The target was a RelE/StbE family addiction module toxin from an unclassified Parcubacteria group organism: MASVKWSEDALKDLGRIDFVIAERIAAKVTWLEENFADIVPEKLHRDLSGLYKLRVGDYRVEYSVRGDFIIIEAVGHRRDIYRS

The binder began as this nanobody: QVQLQESGGGLVQAGGSLRLSCAASGGTYRIVVLAWFRQAPGKAREFAAGILWVVGNTDYEDSVKGRFTISRDNAKNTMYLQMNSLKPEDTAVYYCAAGTPFSSDGPRRYSNADYWGKGTQVTVSS

The site we will be looking at was mostly helical, spanning target Leu11 to Glu34, with Ile17 in a loop and Trp6 joining from a strand. Numbering is sequential along each chain and follows no antibody scheme. All structures and binding effects here were computed, and only experiments could confirm them.

## Trial 1

We start with V55S in CDR2 and P107D in CDR3, in a nanobody with no reliable pose to read contacts from. Predicted binding was stronger, and this became the parent sequence, the base for further replacements. Ser55 rested against target Leu14, while Asp107 made no lasting contact. Serine's small size may have helped, though either replacement could have been responsible.

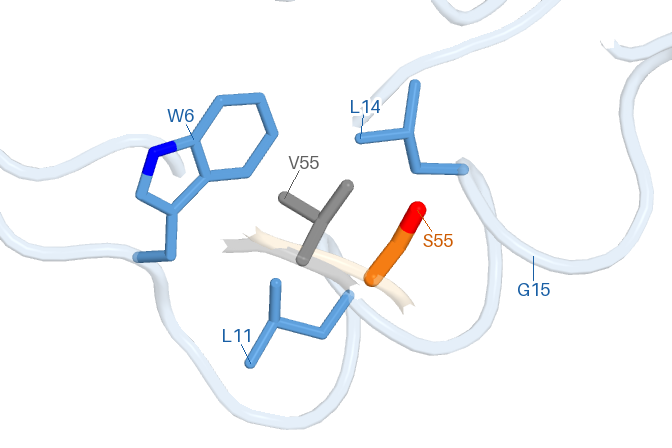
V55S, with the old side chain gray, the new one orange, and target Trp6, Leu11, Leu14 and Gly15 blue. These views use one predicted model apiece and draw its polar contacts as dashes; the discussion ignores those that don't recur across predictions.

## Trial 2

I51P and F102W replaced residues that grazed target Phe19 and Glu34, respectively. Predicted affinity was far lower, and no dependable pose remained. Proline, lacking a backbone NH, may have disturbed the strand leading into CDR2.

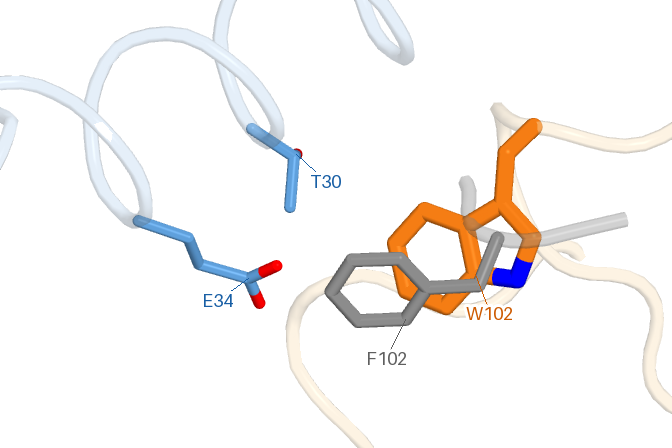
F102W laid onto the parent's pose, with target Thr30 and Glu34.

## Trial 3

S55T altered the serine on target Leu14, and D105G removed an aspartate with no regular partner. The pair gave weaker predicted binding and an uncertain pose. Perhaps threonine's extra methyl group crowded the leucine.

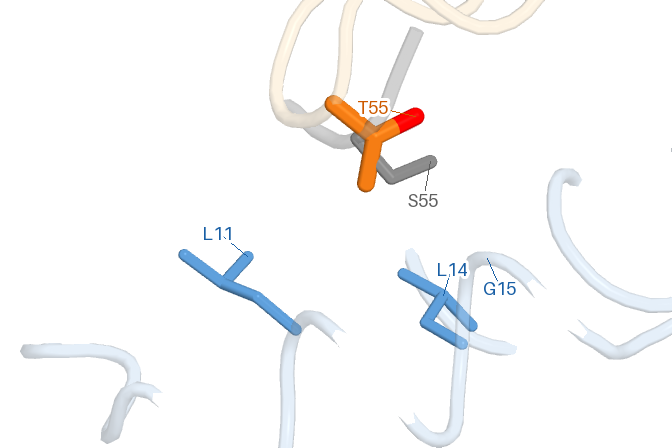
S55T with target Leu11, Leu14 and Gly15.

## Trial 4

Next came Y29S and F102N. The tyrosine had no persistent contact, and the phenylalanine only brushed target Glu34. Predicted affinity was higher, so both replacements entered the parent sequence. Ser29 just reached target Thr30 and Asn102 held no contact, which hardly explained the gain.

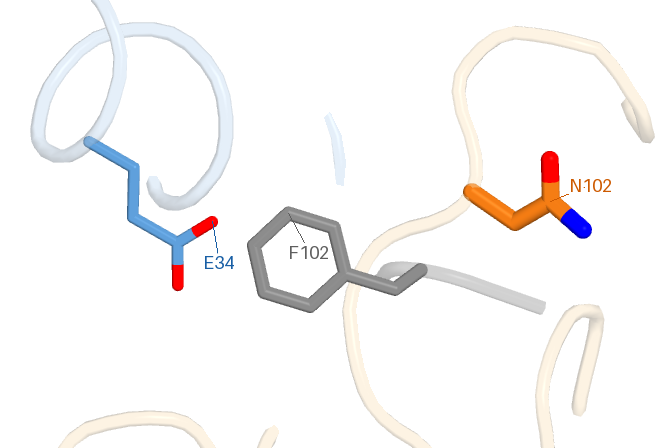
F102N with target Glu34.

## Trial 5

D59M and D107Q removed two aspartates, the first lying against target Phe19, the second forming a salt bridge with target Arg24. Predicted binding was much weaker, with no settled pose. The lost bridge was not necessarily the cause, since the longer methionine may have fitted poorly against the ring.

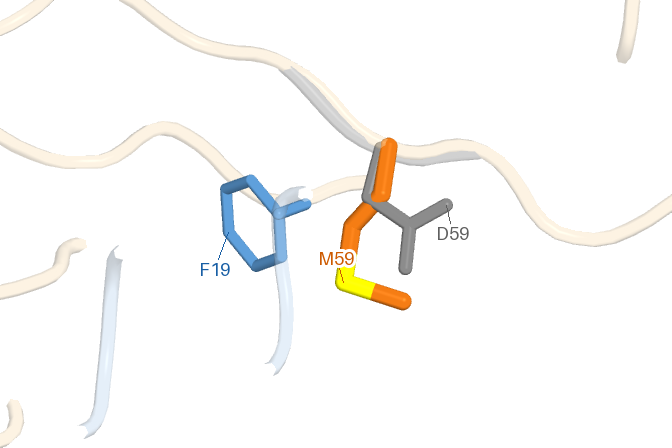
D59M laid onto the parent's pose, with target Phe19.

## Trial 6

G50F and R108N changed residues in slight contact with target Phe19 and Glu23, respectively. The result was far lower predicted affinity and no trustworthy pose. A phenyl ring probably needed more room than glycine had left.

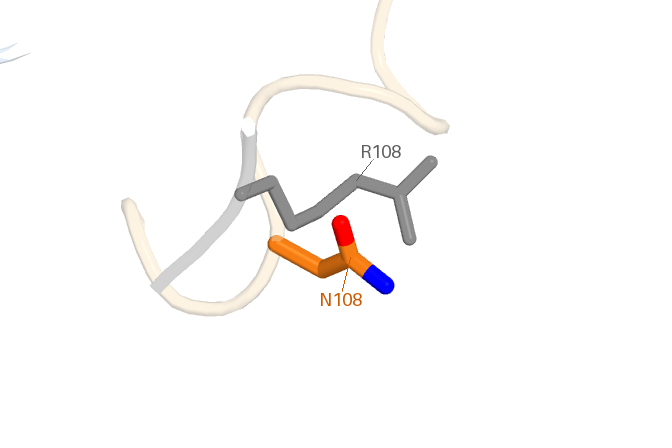
R108N laid onto the parent's pose, with no target residue close enough to draw.

## Trial 7

N57R replaced an asparagine that hydrogen-bonded to the target's Leu14 backbone and leaned on its Phe19, while S111E replaced a serine skimming target Glu23. Predicted binding was weaker. Yet Arg57 kept both contacts and added backbone hydrogen bonds to target Gly15 and Ile17. Glu111 found no stable partner, and repulsion from target Glu23 may have been the cost.

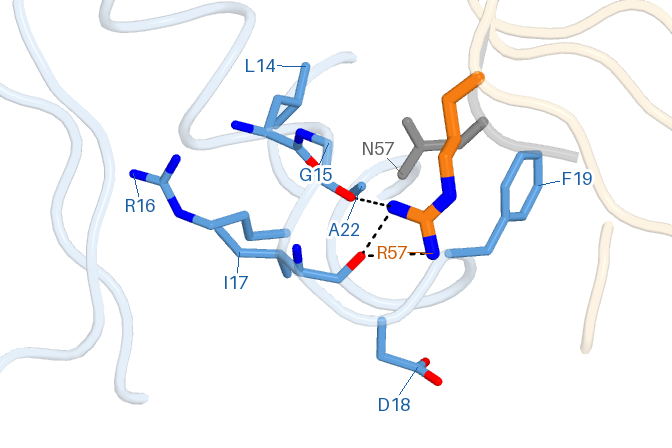
N57R with target Leu14 through Phe19 and Ala22.

## Trial 8

L52Q changed a leucine nestled among target Leu14, Ala22 and Glu23, and G106Y a glycine at the edge of target Arg24. Predicted affinity came out far lower, and the pose became uncertain. A polar amide may have suited that largely nonpolar patch poorly, or tyrosine may have crowded CDR3.

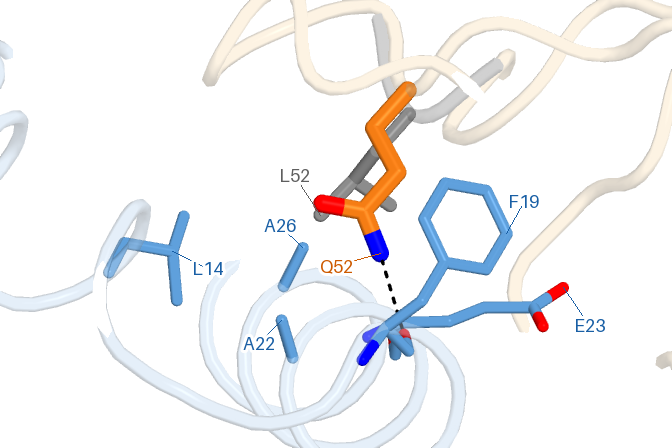
L52Q with target Leu14, Phe19, Ala22, Glu23 and Ala26.

## Trial 9

P101I replaced a proline resting on target Thr30 and Trp31, together with G106S beside target Arg24. This pair weakened predicted binding. Ile101 lay against target Ala27, Thr30 and Glu34, leaving the tryptophan, while Ser106 still grazed the arginine. The loop may have depended on proline's rigidity or glycine's freedom.

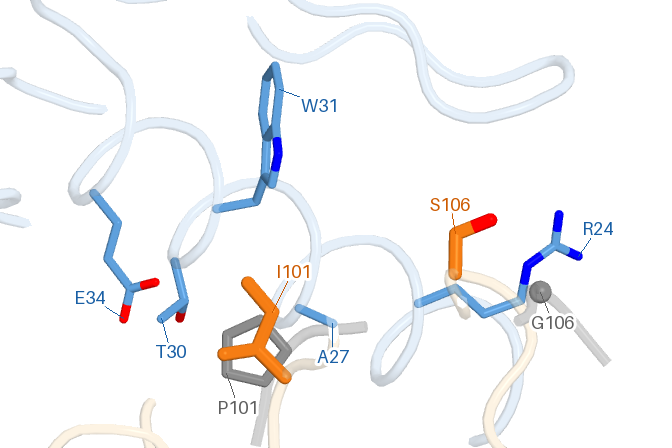
P101I and G106S with target Arg24, Ala27, Thr30, Trp31 and Glu34.

## Trial 10

The same proline and glycine, with the same starting contacts, underwent P101M and G106E. Here predicted binding was far weaker, and the nanobody could not be placed reliably. Two long side chains plausibly upset the shape of CDR3.

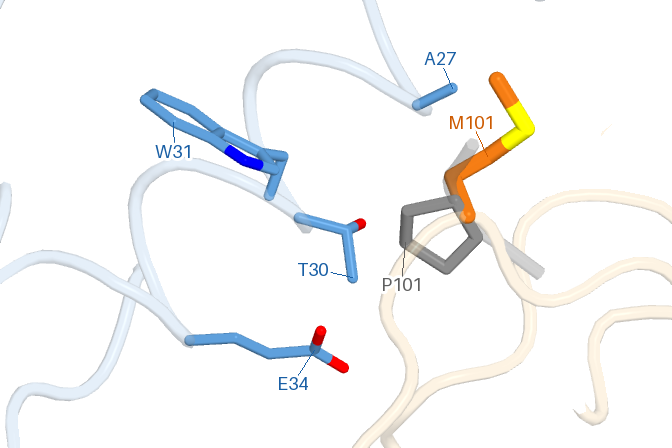
P101M laid onto the parent's pose, with target Ala27, Thr30, Trp31 and Glu34.

## Trial 11

V32Y replaced a valine seated on target Ala26 and Ala27, and S103Y a serine without a consistent contact. Much lower predicted affinity followed, with no clear pose. Alanines let a partner approach a helix closely, so Tyr32 was probably too large.

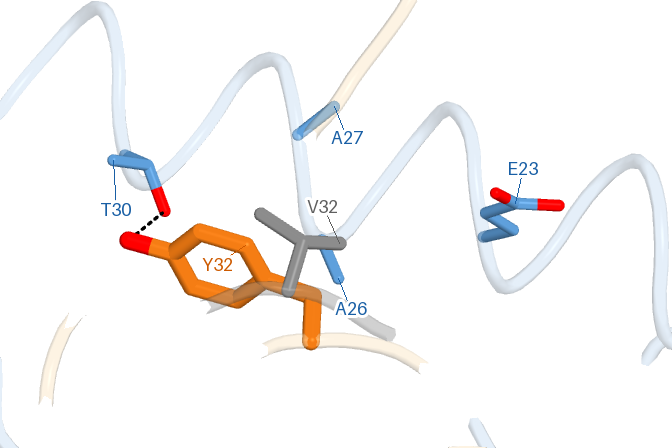
V32Y with target Glu23, Ala26, Ala27 and Thr30.

## Trial 12

N57R returned at the contact with target Leu14 and Phe19, now with D107V at the salt bridge to target Arg24. Predicted affinity was essentially unchanged, and the parent sequence stayed. Arg57 again made its extra hydrogen bonds, and Val107 made a backbone hydrogen bond to target Glu23. These gains may have offset losing the bridge and the packing of binder Arg109 against target Val20.

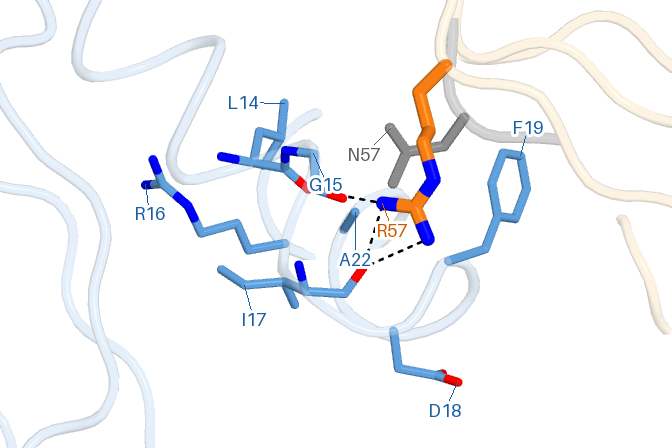
N57R with target Leu14 through Phe19 and Ala22.

## Trial 13

I51D and N57E changed two neighbors of target Phe19, the asparagine also bonding to the target's Leu14 backbone. Predicted binding became far weaker, leaving no credible pose. Glutamate cannot donate a hydrogen bond to a backbone carbonyl, and aspartate may have destabilized a normally buried position.

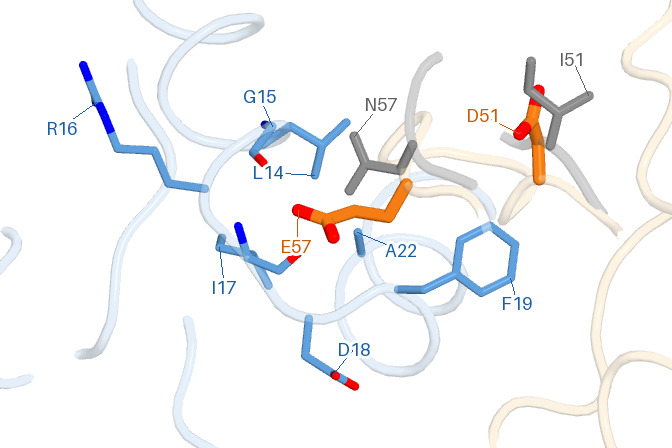
N57E and I51D laid onto the parent's pose, with target Leu14 through Phe19 and Ala22.

## Trial 14

V33T changed a valine lying against target Phe19 and Glu23, and D105G again removed the unpartnered aspartate. With higher predicted affinity, this variant became the parent sequence. Thr33 stayed against target Glu23 and hydrogen-bonded to it, Gly105 brushed target Arg24, and binder Arg109 no longer packed against target Val20. A hydroxyl on a valine-sized side chain plausibly suited the glutamate, though its effect was not isolated.

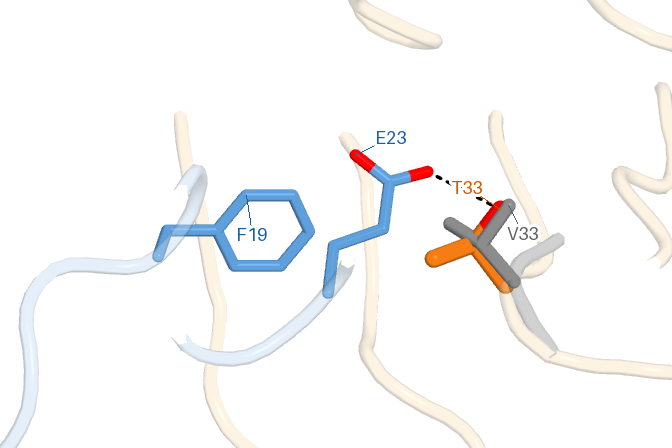
V33T with target Phe19 and Glu23.

## Trial 15

S104G replaced a serine with no lasting contact, and D107I an aspartate that by now only skimmed target Val20. Predicted binding was stronger, and both were carried forward. Ile107 settled against target Phe19 and Glu23, making a backbone hydrogen bond to the latter. Gly104 lightly met target Arg24 and Ala27, and binder Leu52 gained target Ala26. Together, the replacements may have allowed a closer fit along the helix.

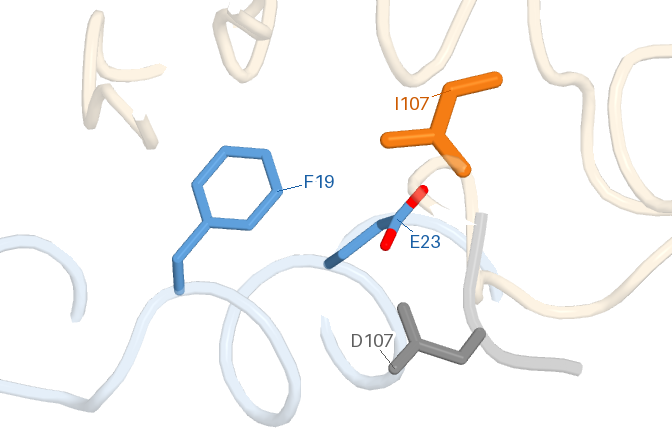
D107I with target Phe19 and Glu23, the old binder laid onto the new pose.

## Trial 16

V32F and L52H put rings in place of the valine on target Ala26 and Ala27 and the leucine among target Leu14, Ala22, Glu23 and Ala26. Predicted affinity was far lower, with the pose unresolved. These snug positions probably favored aliphatic side chains.

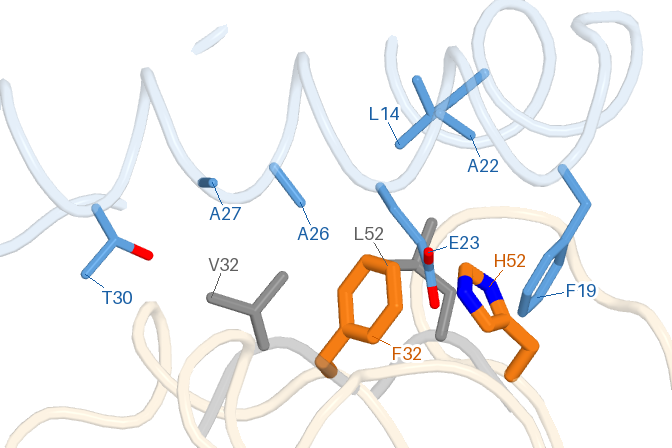
L52H and V32F with target Leu14, Phe19, Ala22, Glu23, Ala26, Ala27 and Thr30.

## Trial 17

T58K changed a threonine grazing target Phe19, and I107F the isoleucine on target Phe19 and Glu23. The outcome was weaker predicted binding. Lys58 kept the glancing contact, whereas Phe107 retained only its packing against the glutamate, suggesting that shape mattered beyond hydrophobicity.

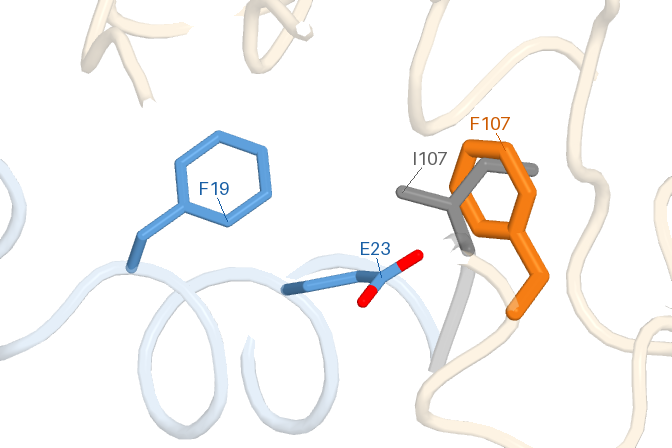
I107F with target Phe19 and Glu23.

## Trial 18

I51S replaced the isoleucine at the fringe of target Phe19, and P101I the proline on target Thr30. Predicted affinity was much lower. Ser51 held no contact, and Ile101 now met target Trp6. Binder Arg30 lost its salt bridge to target Glu34, and binder Leu52 left target Leu14 and Ala26, so the whole nanobody seemed to have shifted.

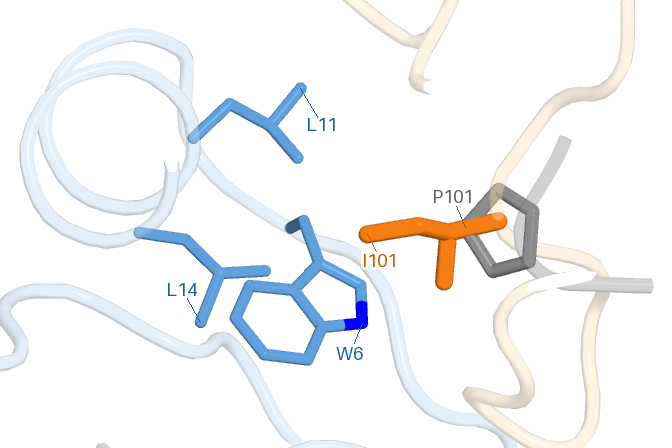
P101I with target Trp6, Leu11 and Leu14, the old binder laid onto the new pose.

## Trial 19

L52K changed the leucine among target Leu14, Ala22, Glu23 and Ala26, and G106H a glycine now making a backbone hydrogen bond to that glutamate. Predicted binding was far weaker, without a convincing pose. A buried charge or a crowded loop could have accounted for it.

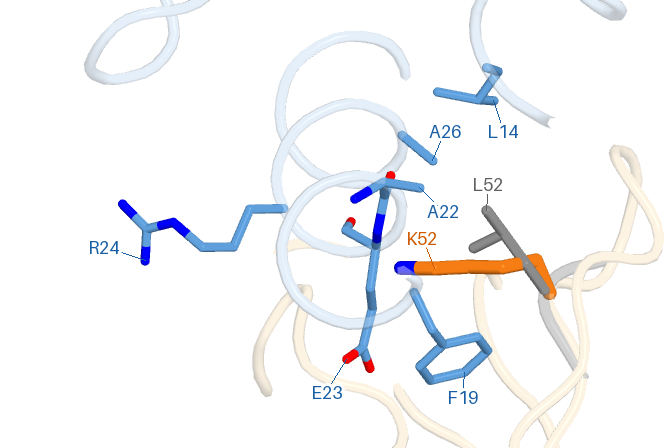
L52K laid onto the parent's pose, with target Leu14, Phe19, Ala22, Glu23, Arg24 and Ala26.

## What the predictions favored

The best design came from trial 15. It carried Y29S, V33T, V55S, F102N, S104G, D105G and P107I, with a confidently modelled interface and far stronger predicted binding than the start: QVQLQESGGGLVQAGGSLRLSCAASGGTSRIVTLAWFRQAPGKAREFAAGILWVSGNTDYEDSVKGRFTISRDNAKNTMYLQMNSLKPEDTAVYYCAAGTPNSGGGIRRYSNADYWGKGTQVTVSS

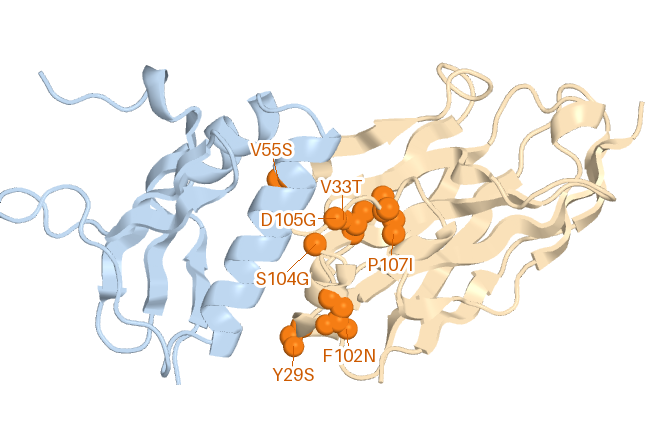
The final complex, with the target pale blue, the binder pale orange and side chains differing from the start as orange spheres.

So what did this target want? The predictions favored aliphatic side chains against its helical face: binder Val32 on target Ala26 and Ala27, Leu52 among target Leu14, Ala22, Glu23 and Ala26, and Ile107 on target Phe19. Target Glu23 was the polar hub, hydrogen-bonded by binder Thr33 and the backbone of Gly106 and Ile107.

Around that center, binder Val54 covered target Trp6 and Leu11, the small polar Ser55 and Asn57 met target Leu14, and Asp59 lay on target Phe19. At the other end, binder Pro101 sat on target Thr30, and Arg30 supplied a positive charge for target Glu34.

Because replacements came in pairs, single-position lessons remained inferences. Still, the predictions favored a glycine-rich CDR3 that kept Pro101 and Gly106. They went against aromatic rings at binder positions 32, 50 and 107, and against polar or charged replacements for Ile51 and Leu52.